# A nanobody against a stress-response A/B barrel protein

The starting design is a 115-residue nanobody (VHH) that sits on helices and an adjoining loop of its target, a stress-response A/B barrel domain-containing protein from Cerrena zonata. All structures and outcomes here are computed predictions, unverified by measurement.

Target sequence, which may be one domain of the protein: MTVKHIAFAKFKPTLDSDSKKETFERLKGLIETIHLVEGYTLGPPLKHPLARNQGWDIALLADFQDLETYNEYRQHETHLQMMKLLQGVTEDVLSYQIEVSPAPSKC

Starting nanobody: QVQLVESGGALVQPGGSLRLSCAASGFTDDIPFMRWYRQAPGKEREWVAGMFVVDGYTSYEDSVKGRFTISRDDARNTVYLQMNSLKPEDTAVYYCNVYADRSYWGQGTQVTVSS

Here is the predicted structure of the unmutated complex.
Amino acid sequence: MTVKHIAFAKFKPTLDSDSKKETFERLKGLIETIHLVEGYTLGPPLKHPLARNQGWDIALLADFQDLETYNEYRQHETHLQMMKLLQGVTEDVLSYQIEVSPAPSKC
Amino acid sequence: QVQLVESGGALVQPGGSLRLSCAASGFTDDIPFMRWYRQAPGKEREWVAGMFVVDGYTSYEDSVKGRFTISRDDARNTVYLQMNSLKPEDTAVYYCNVYADRSYWGQGTQVTVSS
Repeated sequence: MTVKHIAFAKFKPTLDSDSKKETFERLKGLIETIHLVEGYTLGPPLKHPLARNQGWDIALLADFQDLETYNEYRQHETHLQMMKLLQGVTEDVLSYQIEVSPAPSKC
Repeated sequence: QVQLVESGGALVQPGGSLRLSCAASGFTDDIPFMRWYRQAPGKEREWVAGMFVVDGYTSYEDSVKGRFTISRDDARNTVYLQMNSLKPEDTAVYYCNVYADRSYWGQGTQVTVSS
């Protein structure tokens, strides 16, 4: 069973655009050093008139090999550093995890 | 109340160095960001360098990478900008910026790089 971690964050309303860009670059740099992460997507909301972002500014999707690996990630010092960084610049964070069955083997 | 006081701006020849200082006082909350911006005549203010105080991570605008260094004196709540290999295009008013509960700005210090 693999784990998909899904997180959203909303910047503080007083945060300027340069600080938002800087935050994205730092988060990307940090997560790339965490070998527990199989793959990730990090980005701002889709820029489209019909997109329904509901005020969220950051989305992270991260893949883990299993639940134990995800639990190690949660306690990883670099992940804690990412959380401290976000605490200073965001007003809200939402996270959600799902367990995913491995892709079927060919018969 | 909250004050940011920049100092160190001067006239310097191309290739020279300067160290700017920004003394921050009156803050009661933790400061997550300390930054330098600059504004050249007739241009909009642009970000130059920043520091995430929580871990000391620094970042720089591409045109100043390798030449400018942002640093902090934890004991004095003072942020510095060491500027090396200065070029005429670095001529600007340099502003200290601190984000805490909102952005705070200093009054600026003039840096002029000219022969």

Residues are numbered sequentially along each chain, without an antibody numbering scheme.

In the binder's CDR1, P32 rests on target G88, and F33 lies against target L15, S19 and V89. Binder R35 forms a salt bridge with target D16 and a hydrogen bond to target S19.

In CDR2, F52 covers target E22, R26 and L85, while V54 meets target K84 and L85. Binder D55 forms a salt bridge with target R26, and binder Y57 leans on the same arginine. In CDR3, Y99, D101 and R102 gather around target T14.

Each variant is made from, and compared with, the best design so far, called the parent.

## CDR1 and the surroundings of target R26

Is P32V predicted to leave the nanobody binding better or worse than the parent? Far better. In CDR1, valine rests on target G88 just as proline does, and the neighbouring binder F33 gains a contact with target E22.

Glycine has no side chain, so a branched valine may fit well over that spot. Removing proline's ring may also let the loop settle differently, but the contacts alone do not explain so large a gain. P32V is carried forward.

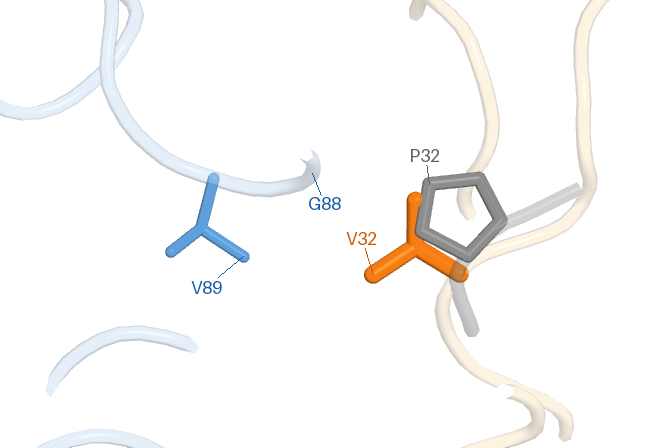
P32V is shown with target G88 and V89, with the old side chain in gray, the new one in orange and target residues in blue. In every panel, a dashed line is a polar contact in that particular model; only those that persist from model to model count as bonds in the text.

Would the Y57H variant be expected to bind better or worse than the parent? Neither; about the same. In CDR2, histidine lies against target R26 as tyrosine does and adds a hydrogen bond to it, while binder F52 picks up target T23. Either flat ring seems to suit the arginine, and the new bond may only replace one made with water. The parent keeps Y57.

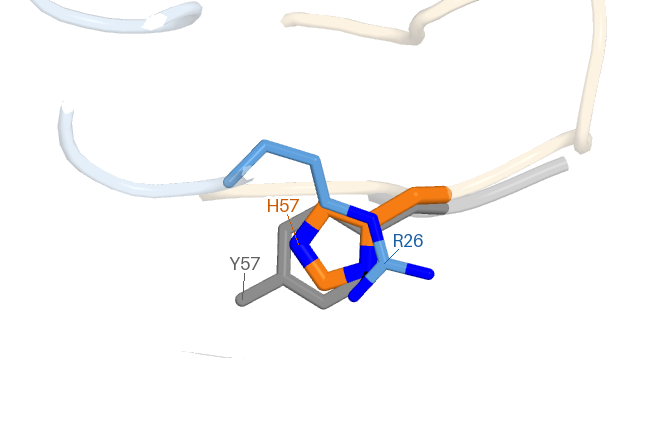
Y57H is shown beside target R26.

Does the model have the F33Y variant binding more tightly or more loosely than the parent? More loosely. The CDR1 ring still touches target S19 and E22, but it leaves V89 and forms hydrogen bonds with target T23, including its backbone. Elsewhere, binder W47 gains a hydrogen bond to target E22, and binder D55 loses one to target Q81.

Burying a hydroxyl means stripping water from it, and the new bonds may not repay that cost and the lost nonpolar contact. F33 stays.

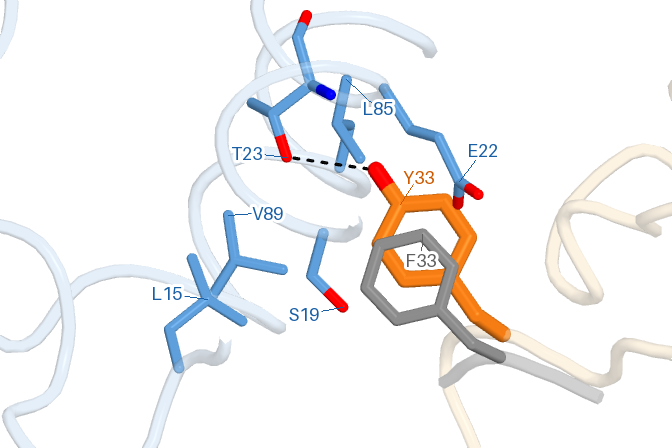
F33Y is shown among target L15, S19, E22, T23, L85 and V89.

Is D55F predicted to enhance affinity, reduce it or be neutral? To reduce it. Aspartate at this CDR2 position has a salt bridge with target R26 and a hydrogen bond to target Q81, whereas phenylalanine simply lies against target Q81 and K84.

Binder W47 and Y57 gain hydrogen bonds to target E22 and Q81, respectively, while binder F33 and R35 lose their hold on E22. The new contacts appear to be a poor exchange for the charge pairing, and D55 stays.

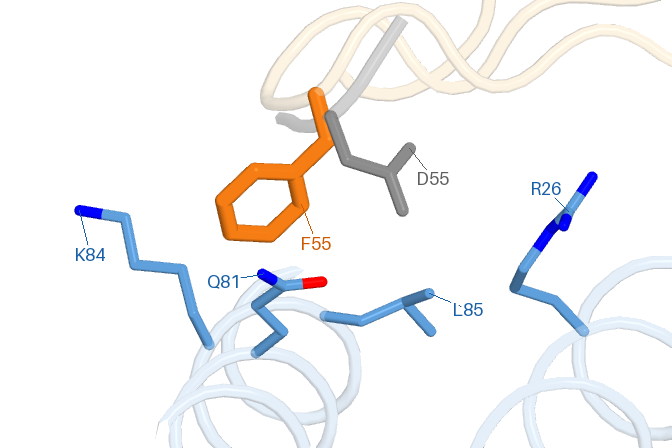
D55F is shown with target R26, Q81, K84 and L85.

## Around target S19 and R26

Does R35K leave predicted binding better or worse than the parent's? Better. In the parent, this CDR1 arginine forms salt bridges with target D16 and E22 and a hydrogen bond to target S19. Lysine keeps the links to D16 and S19 and gives up E22. Binder F33 shifts from target E22 to L15, and binder S103 gains a hydrogen bond to target D16.

Lysine's more compact charged tip may let its neighbours settle closer to the target's loop. R35K joins P32V in the parent.

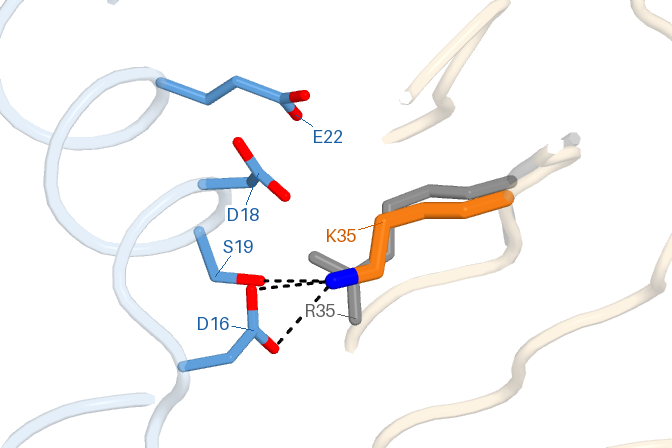
R35K is shown with target D16, D18, S19 and E22.

Would the F33S variant bind better or worse in the model? Worse than the parent. Phenylalanine spans target L15, S19 and V89, but serine only grazes S19, and binder F52 also loses contact with target R26. A small polar side chain probably leaves this partly hydrophobic patch unfilled. The change is dropped.

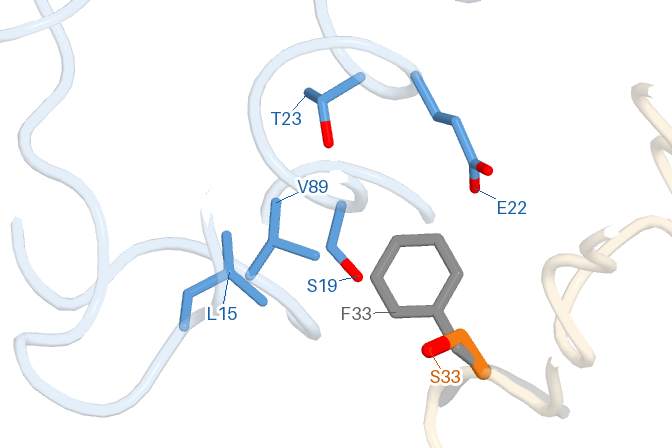
F33S is shown among target L15, S19, E22, T23 and V89.

With K35 now in the binder, is Y57H expected to make binding tighter or looser? Neither; it is predicted to bind about as well as the parent. Histidine again keeps tyrosine's contact with target R26 and adds a hydrogen bond. The same result in a different parent suggests that this extra bond brings little net benefit. Y57 remains.

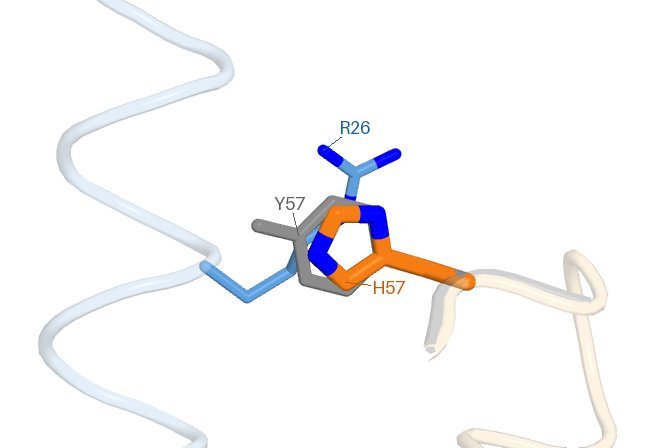
Y57H is shown next to target R26.

Does F33M count as enhancing, reducing or neutral for predicted affinity? Neutral. Methionine keeps the contact with target S19 but lacks phenylalanine's contacts with target L15 and V89.

Neither an aromatic ring nor those particular contacts therefore seem essential. Taken with tyrosine and serine, this suggests that binder position 33 prefers a sizeable side chain without a polar tip. The parent keeps F33.

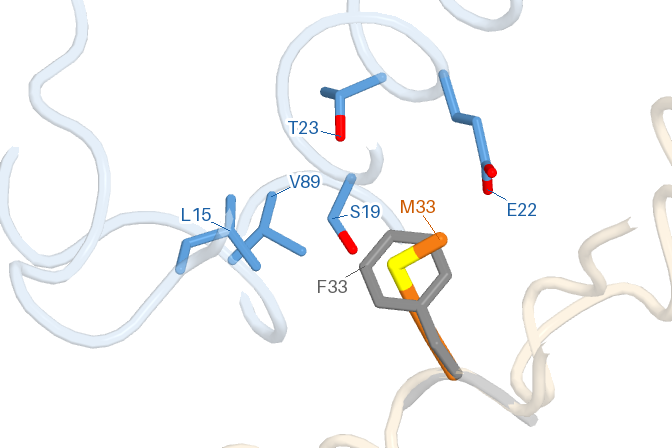
F33M is shown with target L15, S19, E22, T23 and V89.

## CDR2 against the target's helices

Is the nanobody predicted to bind better or worse with D55N? Far worse. Asparagine keeps the hydrogen bond to target Q81 but cannot form the salt bridge with target R26. Binder W47 and F52 lose contact with target E22, and binder F33 moves from target L15 to E22.

Asparagine is almost the same size and shape as aspartate, so the comparison points to the negative charge as the feature that matters. D55 stays.

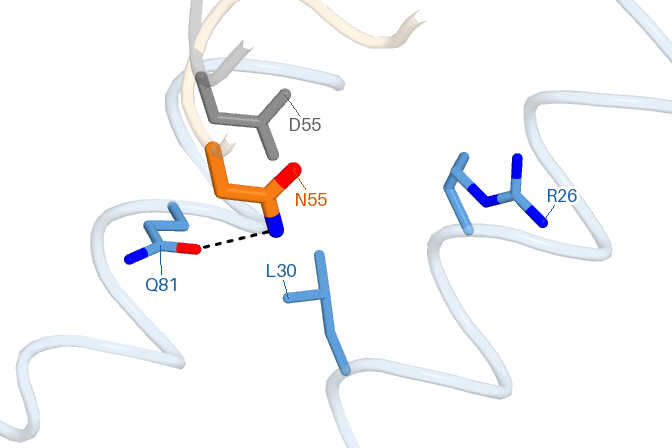
D55N is shown with target R26, L30 and Q81.

Would the D55Y variant be expected to bind better or worse than the parent? Worse. Like phenylalanine, tyrosine trades the salt bridge with target R26 and the hydrogen bond to Q81 for packing against target Q81 and K84. Binder Y57 gains a hydrogen bond to Q81, while binder F52 loses target E22 and binder F33 swaps target L15 for E22.

The rings may lose less than asparagine because their packing partly offsets the missing charge. The parent is unchanged.

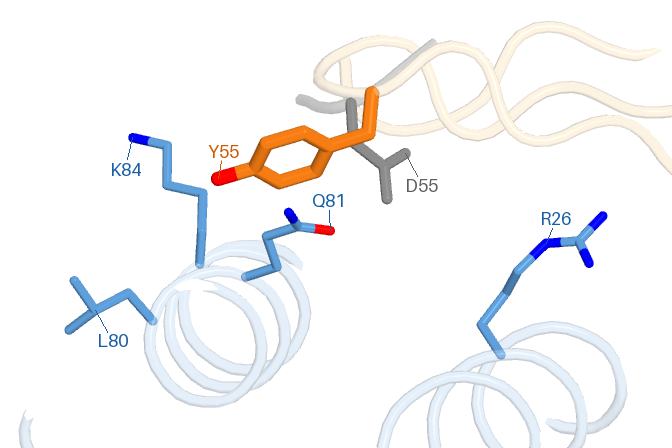
D55Y is shown with target R26, L80, Q81 and K84.

Is the F52N variant modelled as binding more tightly or more loosely? More loosely than the parent. Phenylalanine in CDR2 covers target E22, T23, R26 and L85, whereas asparagine hardly reaches R26 and L85. Binder F33, W47 and D55 also lose their respective contacts with target L15, E22 and Q81.

Leucine and the carbon stem of arginine offer a nonpolar surface, which a short amide probably matches poorly. The change is not kept.

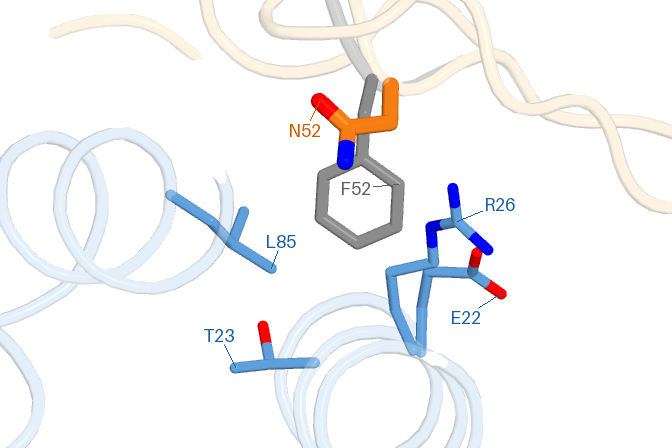
F52N is shown among target E22, T23, R26 and L85.

Are V54P and D55N together predicted to raise affinity, lower it or leave it alone? To lower it greatly. In the parent, V54 touches target K84 and L85, and D55 engages target R26 and Q81. The variant cannot be placed reliably on the target, so its contacts are unknown.

Proline restricts the backbone and could distort CDR2, but D55N alone already causes a large predicted loss, so the proline's share is unclear. Neither change is kept.

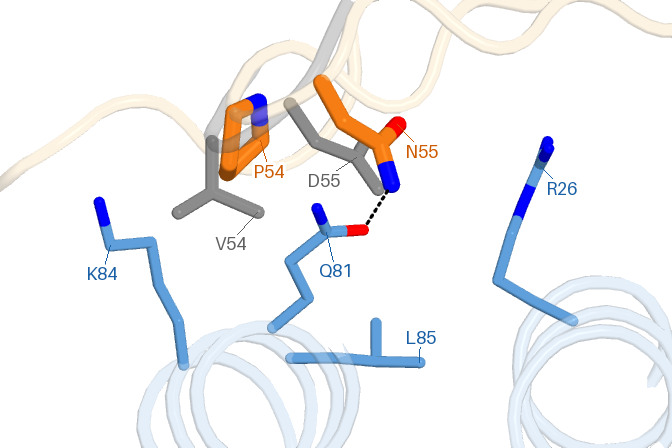
V54P and D55N are shown with target R26, Q81, K84 and L85.

## The target's T14 to D16 loop and the R26 patch

Does K35N leave computed binding better or worse than the parent's? Far worse. Lysine's salt bridge with target D16 and hydrogen bond to target S19 disappear, and asparagine finds no lasting contact with the target. Binder V54 also loses target L85.

Arginine and lysine are both long and positive, and both reach D16, so this CDR1 position likely depends on reach and charge. K35 stays.

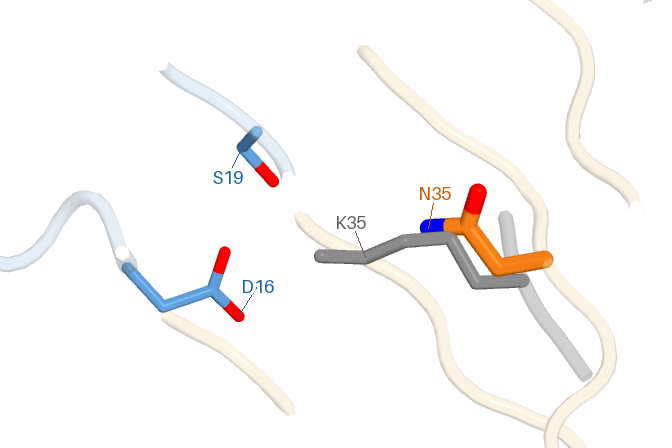
K35N is shown beside target D16 and S19.

Would a variant with both F52I and S103N be expected to bind better or worse? Better than the parent. In CDR2, isoleucine keeps phenylalanine's contacts with target R26 and L85 and gives up E22 and T23. In CDR3, asparagine keeps serine's hydrogen bond to target D16 and also nestles against that residue.

Isoleucine may preserve the nonpolar contact that F52N weakens, while the longer side chain at 103 may fit the target's loop more closely. Neither change is tried alone, so the credit belongs to the pair. Both are carried forward.

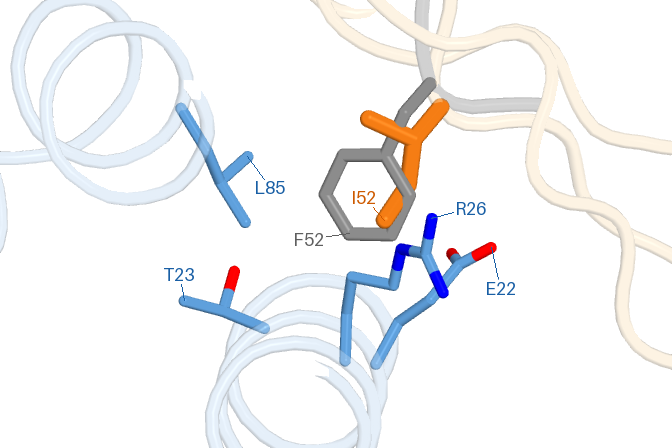
F52I is shown with target E22, T23, R26 and L85.

Is the D55S variant predicted to bind more tightly or more loosely than this new parent? Far more loosely. Aspartate's salt bridge with target R26 gives way to a glancing touch from serine. Every uncharged replacement tried at this CDR2 position, large or small, does worse, which supports the inference that the charge pair is important. D55 stays.

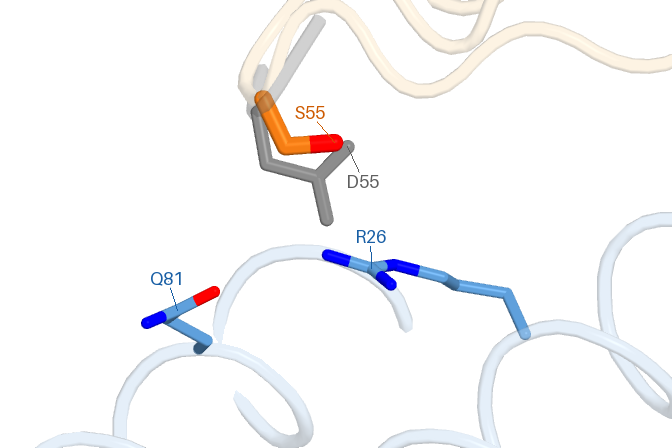
D55S is shown beside target R26 and Q81.

Is the combination of Y99L and D101E enhancing, reducing or neutral for modelled affinity? Strongly reducing. In CDR3, leucine still touches target T14 and L15 but lacks tyrosine's hydrogen bond to T14. The backbone hydrogen bond between binder position 101 and T14 also goes, leaving glutamate with only a faint contact. Binder R102 loses target T14, and binder N103 loses both its hydrogen bond and its packing with target D16.

These spreading losses suggest that the CDR3 residues hold one another in place, though the effect cannot be assigned to either change. Both are dropped.

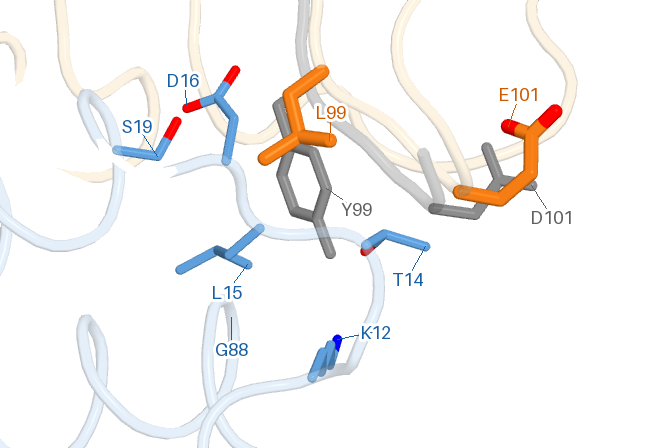
Y99L and D101E are shown with target K12, T14, L15, D16, S19 and G88.

Does Y57M leave the nanobody's predicted binding better or worse? Far worse. Methionine in CDR2 still touches target R26, as tyrosine does, but binder I52 loses target L85 and binder N103 no longer nestles against target D16.

Since histidine is tolerated here, a flat ring may support the arginine in a way that a flexible chain cannot. The contact changes are modest and explain the size of the loss only in part. Y57 stays.

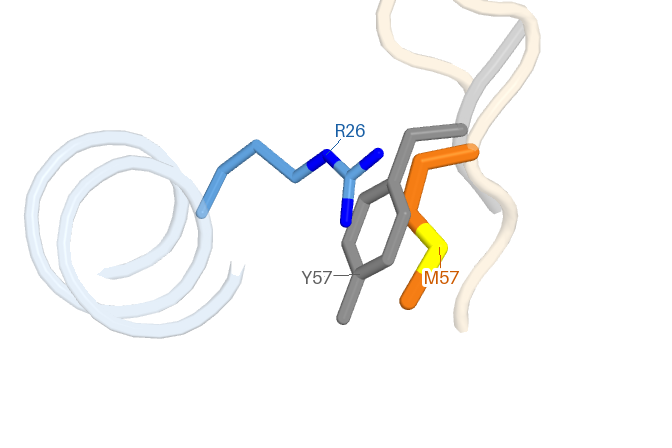
Y57M is shown against target R26.

## The interface as a whole

The best design carries P32V, R35K, F52I and S103N. It is predicted to bind far better than the starting design, and its interface is modelled with confidence. Alongside the contacts at the positions varied, framework residues Y37 and W47 of the binder touch target D18, with Y37 forming a hydrogen bond, and binder S59 forms a hydrogen bond to target E22.

Final nanobody: QVQLVESGGALVQPGGSLRLSCAASGFTDDIVFMKWYRQAPGKEREWVAGMIVVDGYTSYEDSVKGRFTISRDDARNTVYLQMNSLKPEDTAVYYCNVYADRNYWGQGTQVTVSS

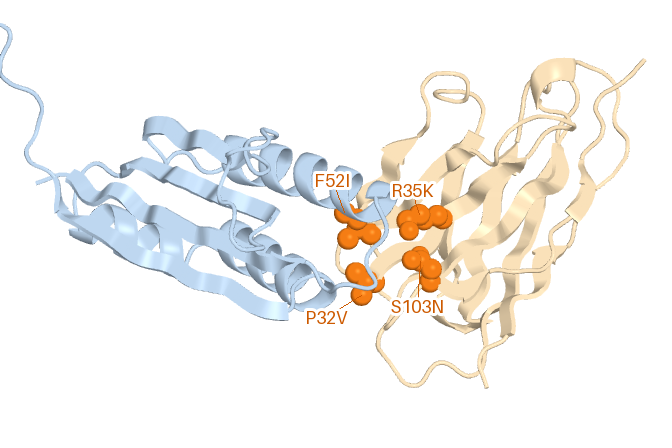
The whole final complex is shown with the target in pale blue, the binder in pale orange and the side chains that differ from the start as orange spheres.

The predictions favor a binder that meets the target's charges with opposite ones: aspartate at binder position 55 for target R26, and a long positive side chain at 35 for target D16, with lysine ahead of arginine. Around these pairs, they favor valine over proline at binder position 32, phenylalanine or methionine at 33, a hydrophobic side chain at 52, and a flat ring, tyrosine or histidine, at 57. In CDR3, they favor keeping Y99 and D101 on target T14, with N103 on target D16. The benefit of I52 and N103 is seen only in combination.

The predictions argue against removing the charge at binder position 35 or 55, placing small polar residues at 33 or 52, adding a hydroxyl to the ring at 33, or replacing the ring at 57 with methionine. They favor preserving the charge pairs and nonpolar fit over adding hydrogen bonds for their own sake.